Scientist: The surface this binder covers combines a strand edge, nearby loops and a greasy helical patch. It belongs to an HPr domain-containing protein from Lachnospiraceae.

The target sequence is MKERKIRLKTVQDAKDFVAKAVKCDFDIDVHFNSSFIIDGKSILGVLSLDLKNVLTIRYFGDNSDFETFLDLHDASRDSAA

The starting minibinder is NRLRRILERGARGSIRLEGAESISRRDREEIIRAKKNNKRELERYIRENPSESELFKEYMREVIRISDLIIRELERQ

In silico complex, binder last:
Amino acid sequence: MKERKIRLKTVQDAKDFVAKAVKCDFDIDVHFNSSFIIDGKSILGVLSLDLKNVLTIRYFGDNSDFETFLDLHDASRDSAA
Amino acid sequence: NRLRRILERGARGSIRLEGAESISRRDREEIIRAKKNNKRELERYIRENPSESELFKEYMREVIRISDLIIRELERQ
């Protein structure tokens, strides 16, 4: 299982995330706190996220376009305390 | 669990509770704040982007509606 920390800062970032996610042949889970899990392929779910917060993305699989998108929005250094 | 039913009916599986357990007071407060912030951001986006597609704006209004239901349920508890 892969786990990535990202930040989506704008509504356009949320749109772009879903556009990449729907092309993956595996499920993508988005976690923004300990209680809620969001379907990463659902624009309704992703639009429900509190933008600008650090998100944890969990998935099993490989997709270069999606993973490049995650790298561009990487927030792993922002969550270091 | 009434919150679980709100999520299942309104979000159609897009938003799930982890574990189906009750949510702690601290997590409830965090989620309420997050949903209020998100609602404000989406309302602002709709106002500031009149050329945005009507389909996309309808998705945003649905998220706002679901967020209000979540806030009301968490505040009731």
């Amino acid at each position: 299982m892969k786990e990535r920390k990202i930040r989506l800062k704008t509504v356009q970032d949320a749109k772009d995330f879903v556009a990449k996610a729907v092309k993956c042949d595996f499920d993508i889970d988005v976690h923004f706190n300990s209680s809620f899990i969001i379907d990463g392929k659902s624009i309704l779910g992703v639009l429900s996220l509190d933008l600008k917060n650090v998100l944890t993305i969990r998935y099993f699989g490989d997709n270069s376009d999606f993973e490049t998108f995650l790298d561009l929005h990487d927030a792993s250094r922002d969550s270091a305390a | 669990n009434r919150l679980r039913r709100i999520l299942e009916r309104g979000a159609r599986g897009s938003i799930r509770l982890e574990g189906a357990e009750s949510i702690s007071r601290r997590d409830r407060e965090e989620i309420i704040r997050a949903k209020k912030n998100n609602k404000r951001e989406l309302e602002r986006y709709i106002r500031e982007n009149p050329s945005e597609s009507e389909l996309f704006k309808e998705y945003m209004r649905e998220v706002i509606r679901i967020s209000d239901l979540i806030i009301r349920e968490l505040e009731r508890q």

Colleague: The binder's strand pairs with the target's around I37, its second helix lies along the loops, and its third covers the target's V11, I43, L44 and L47. All structures and binding changes here are computed predictions, not observations.

Scientist: The first design combines S14A, L17M, E18K and E41Q. What do the old residues touch?

Colleague: Binder S14 hydrogen-bonds to the target's D39 and S42, L17 rests on S35 and F36, E18 meets S35 and I37, and E41 grazes K52. The design ranks higher and becomes the parent for further swaps. A14 and K18 keep their backbone bonds, M17 stays on F36, and Q41 hydrogen-bonds to the target's D50 and the L51 backbone. Shedding acids near an acidic loop may help, but no swap is isolated.

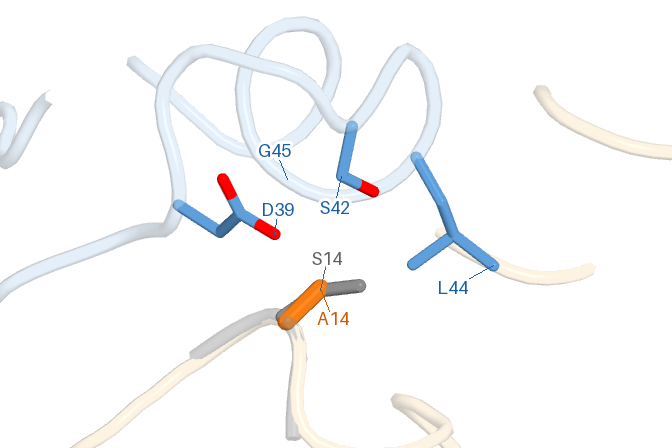
S14A near target D39, S42, L44 and G45, with the old side chain gray, the new one orange and target residues blue. Throughout, dashed lines are the polar contacts of just the one model drawn; the text goes by what most predictions agree on, which may be fewer bonds.

Scientist: What about R12Q, A14L, Q41N and E52A?

Colleague: R12 has no steady partner, A14 pairs with the target's D39 backbone, Q41 holds D50 and L51, and E52 forms a salt bridge with K15. Predicted affinity falls sharply. L14 lies against the target's F36 and I38 without the backbone bond, N41 hardly reaches D50, and the salt bridge disappears. Binder K18 also loses S35, suggesting that the strand pairing frays at both ends.

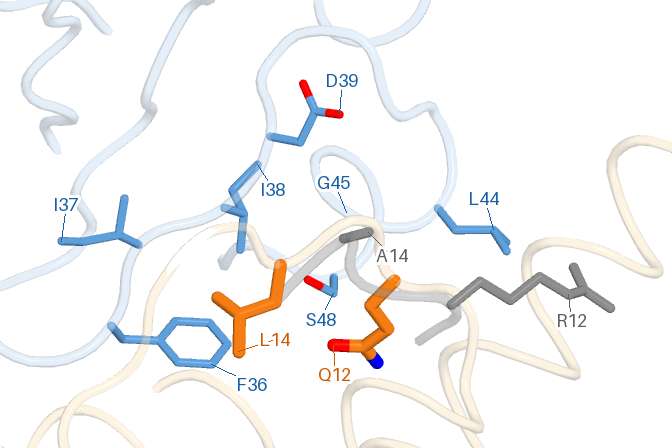
A14L and R12Q near target F36, I37, I38, D39, L44, G45 and S48.

Scientist: And A11K with I23Q?

Colleague: A11 makes no lasting contact, while I23 sits against the target's S35. The modelled interaction gets weaker. K11 gains a hydrogen bond to target S48, but Q23 only brushes S35, and binder D27 loses its hold on that loop. The isoleucine may help seat the loop.

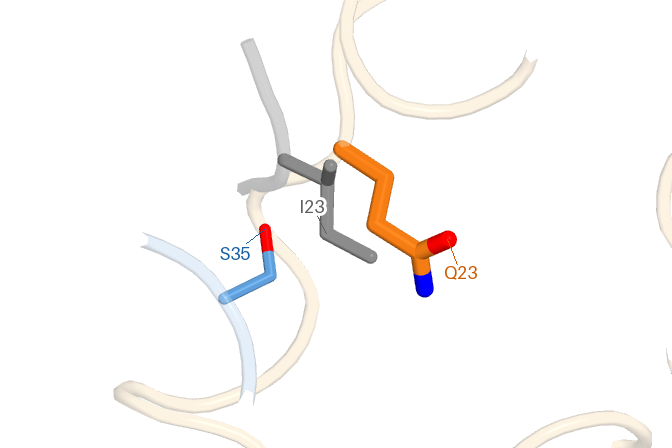
I23Q beside target S35.

Scientist: Suppose we take E30Y and Y59T.

Colleague: E30 touches the target's F32 and hydrogen-bonds to N33, and Y59 leans on I43. This design ranks higher, so both swaps carry forward. Y30 lies against F32 and N33, T59 meets target L44, and binder L3 and L7 settle onto F36. An aromatic ring plausibly suits that loop, though either swap could be responsible.

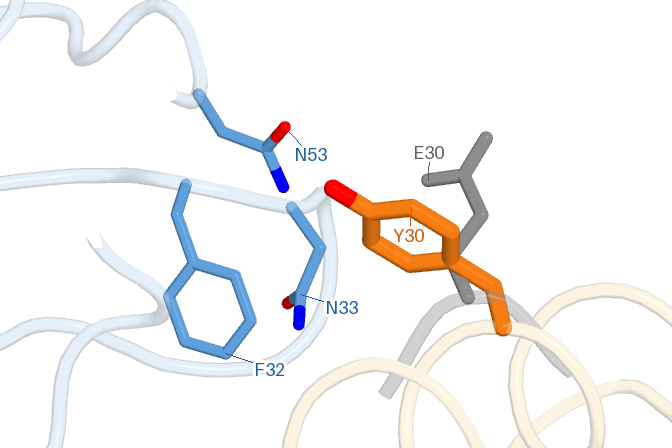
E30Y near target F32, N33 and N53.

Scientist: What does N38M do alone?

Colleague: Binder N38 hydrogen-bonds to the backbone of the target's L47 and L49, and nestles against S48. The modelled interaction becomes much weaker. Methionine touches L47, D50 and L51 but cannot replace those bonds. The amide probably satisfies exposed backbone groups where the target's helix ends.

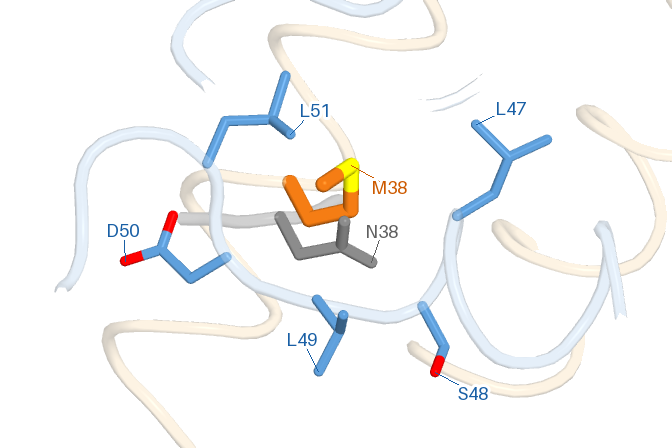
N38M among target L47, S48, L49, D50 and L51.

Scientist: How about L7E and I31L?

Colleague: Both old residues contact the target's F36, and I31 also touches N33. The design ranks far lower, with no reliable bound arrangement to inspect. A charge beside the F36 ring could be costly, as could the leucine's different shape.

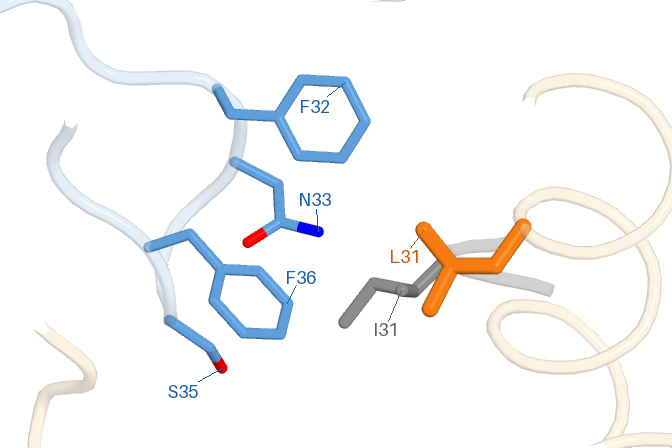
I31L near target F32, N33, S35 and F36.

Scientist: Then R16M with D27T?

Colleague: R16 forms a salt bridge with the target's D29 and both packs and pairs with I37. D27 hydrogen-bonds to target S34. Predicted affinity drops steeply. M16 keeps only the backbone bond, and T27 has no steady partner. Losing polar anchors on both the strand and the loop is a likely cause.

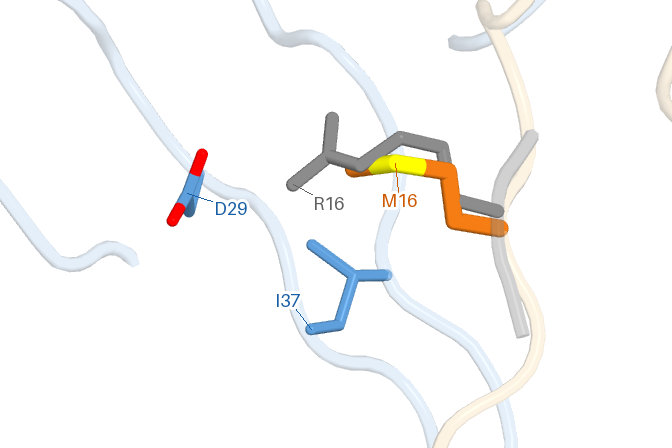
R16M beside target D29 and I37.

Scientist: Consider Y30F, A34S, N38D and L42D.

Colleague: Y30 covers the target's F32 and N33, A34 touches D50, N38 grips the L47 and L49 backbone, and L42 skims V11 and L47. This one ranks far below the parent. The new serine hydrogen-bonds to D50, but F30 and D42 make no stable contact. Binder D38 loses the backbone bonds and puts a negative charge near D50. That fits a need for asparagine, although the other swaps may contribute.

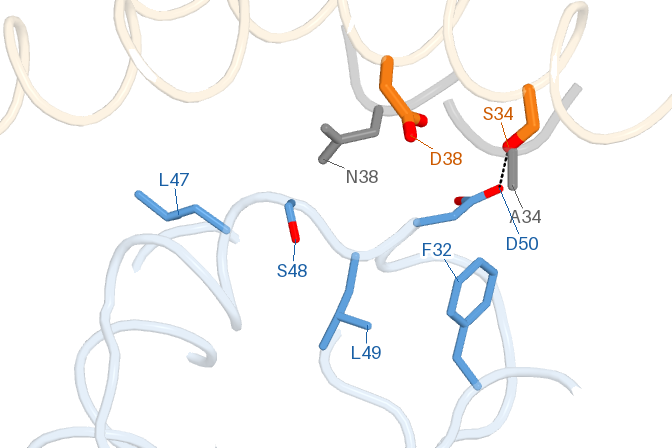
N38D and A34S near target F32, L47, S48, L49 and D50.

Scientist: What happens with just R16I?

Colleague: The parent's arginine again engages the target's D29 and I37. With the swap, predicted affinity falls. Isoleucine keeps the backbone bond but loses the salt bridge and the packing on I37. It generally favors strands, so the arginine's charge and reach seem to be what matters.

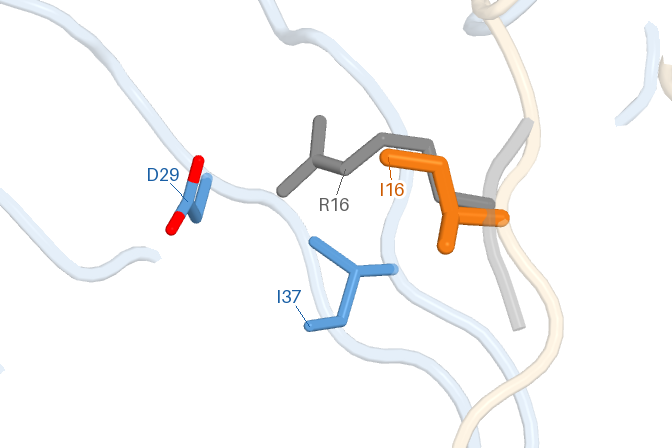
R16I beside target D29 and I37.

Scientist: And R16T, D27E, F56I and V63L together?

Colleague: R16 and D27 hold the target's D29, I37 and S34. F56 sits among its V11, K15, I43 and L47, and V63 against L44, L47 and S48. The modelled interaction is far weaker, and no trustworthy pose emerges. Disturbing polar anchors and hydrophobic packing at once may be too much, but the blame cannot be divided.

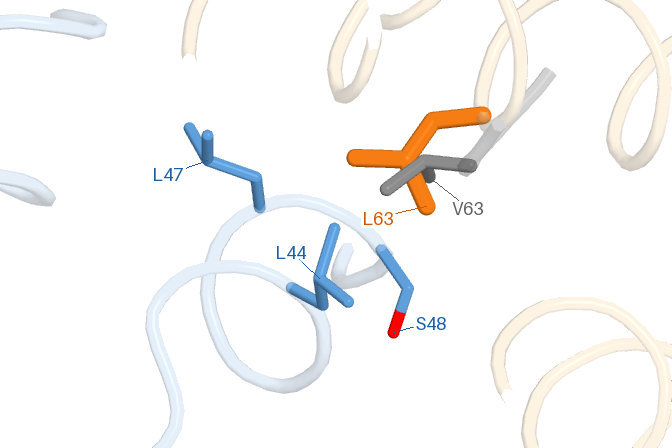
V63L near target L44, L47 and S48.

Scientist: Where do G10D and A34G lead?

Colleague: G10 just brushes the target's L44, and A34 rests on D50. Predicted affinity rises, making this the parent. D10 has no steady partner and G34 scarcely meets D50, while binder I31 loses N33 and T59 loses L44. The contacts do not explain the gain.

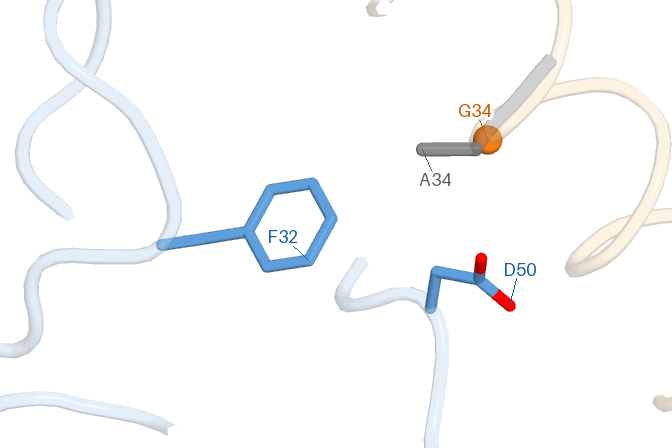
A34G near target F32 and D50.

Scientist: What if that aspartate changes, as in D10R?

Colleague: D10 holds nothing on the target. The modelled interaction gets stronger, and the swap is kept. R10 makes no steady contact either, but binder T59 regains target L44 and M60 reaches L47. The effect is presumably indirect, perhaps through overall charge or helix placement.

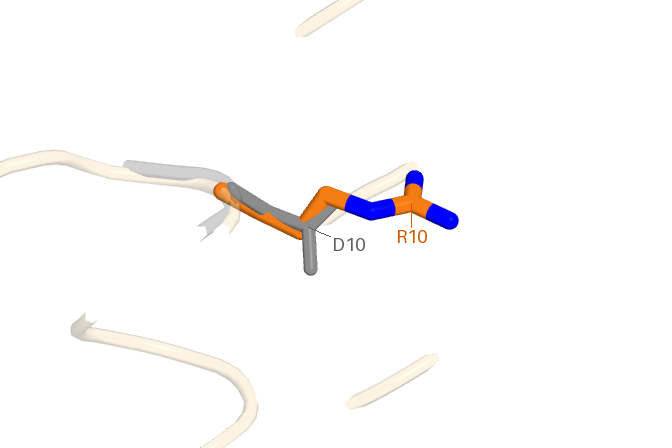
D10R, with no target residue close enough to draw.

Scientist: How do E52D and S67A fare?

Colleague: E52 pairs with the target's K15, and S67 has no regular contact. The ranking is about level, so the parent stays. D52 keeps the salt bridge, A67 remains unengaged, and binder Y45 adds a hydrogen bond to K15. Either acid appears to serve.

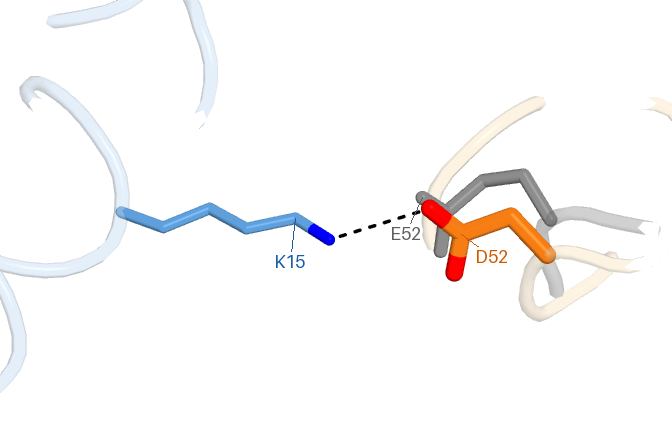
E52D beside target K15.

Scientist: What about I31M and Q41I?

Colleague: In this parent, I31 lies on the target's F36 and Q41 on L51. The design ranks lower. Both replacements keep those partners, and binder K35 gains a salt bridge with D50, but N38 slips off target S48 and M60 off L47. The fit along the target's helix may loosen.

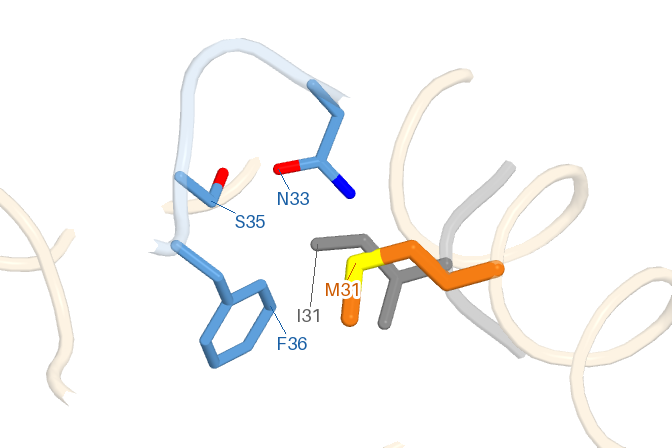
I31M near target N33, S35 and F36.

Scientist: M17L and Q41E would restore starting residues. What follows?

Colleague: M17 touches the target's F36, and Q41 its L51. Predicted affinity is essentially unchanged, and the parent stands. L17 still covers F36, while E41 only grazes L51. Neither earlier swap seems essential in this setting.

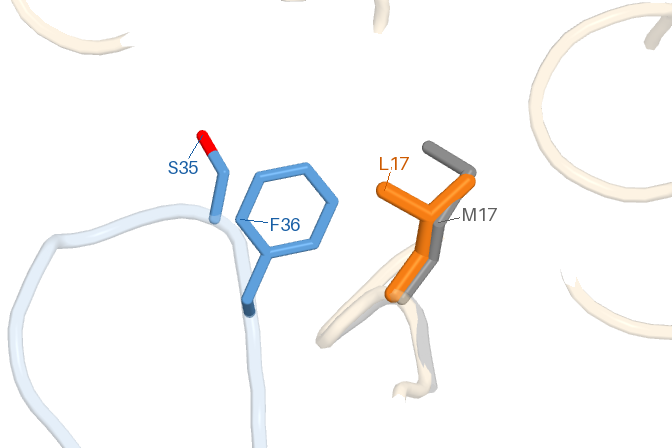
M17L near target S35 and F36.

Scientist: And E58L?

Colleague: E58 has no steady target contact. The modelled interaction stays about the same, so the swap is not kept. L58 finds no partner either, and a greasy side chain with nothing to cover probably offers little.

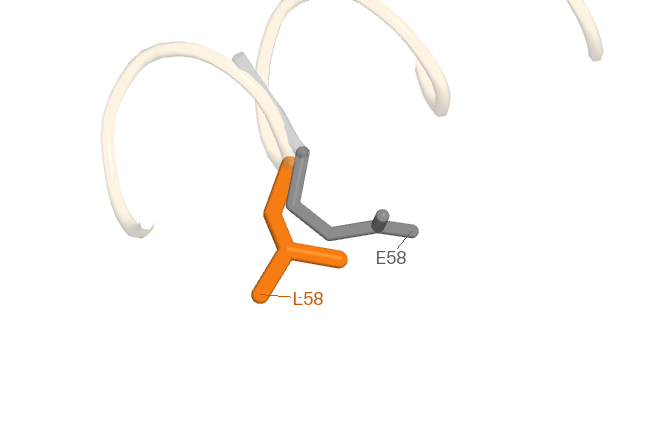
E58L, with no target residue close enough to draw.

Scientist: Which design is best overall?

Colleague: The D10R design, which ranks far above the start and has a confidently predicted interface. Relative to the start, it carries G10R, S14A, L17M, E18K, E30Y, A34G, E41Q and Y59T.

Its sequence is NRLRRILERRARGAIRMKGAESISRRDREYIIRGKKNNKRQLERYIRENPSESELFKETMREVIRISDLIIRELERQ

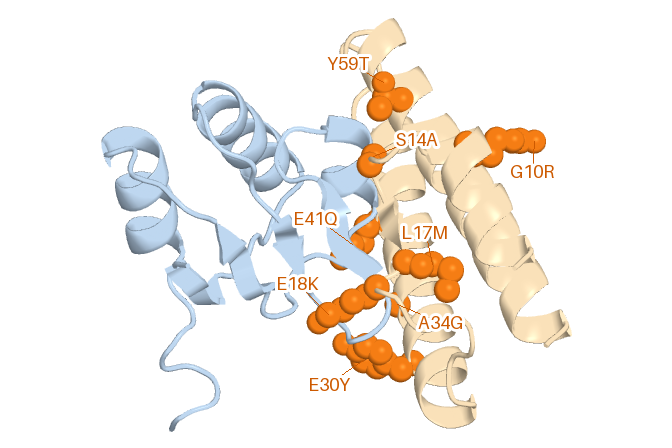
The final complex, with the target pale blue, the binder pale orange and side chains that differ from the start as orange spheres.

Scientist: So what does this target want from a binder?

Colleague: The predictions favor a strand whose backbone pairs with the target's S35, I37 and D39, with a small residue at binder position 14 and arginine at 16 to reach target D29. They favor asparagine at binder position 38 for the target's L47 and L49 backbone. These preferences at 16 and 38 have the clearest support, from single swaps.

Less directly, they favor hydrophobic binder residues L3, L7, I15, M17 or L17, and I31 around target F36, with F56, M60 and V63 on the helical patch. Binder I23 and D27 suit the target's S34–S35 loop, and an acid at 52 suits its K15. They disfavor trading polar anchors for greasy side chains, and probably also bulk at binder position 14 and acids at 7 or 38.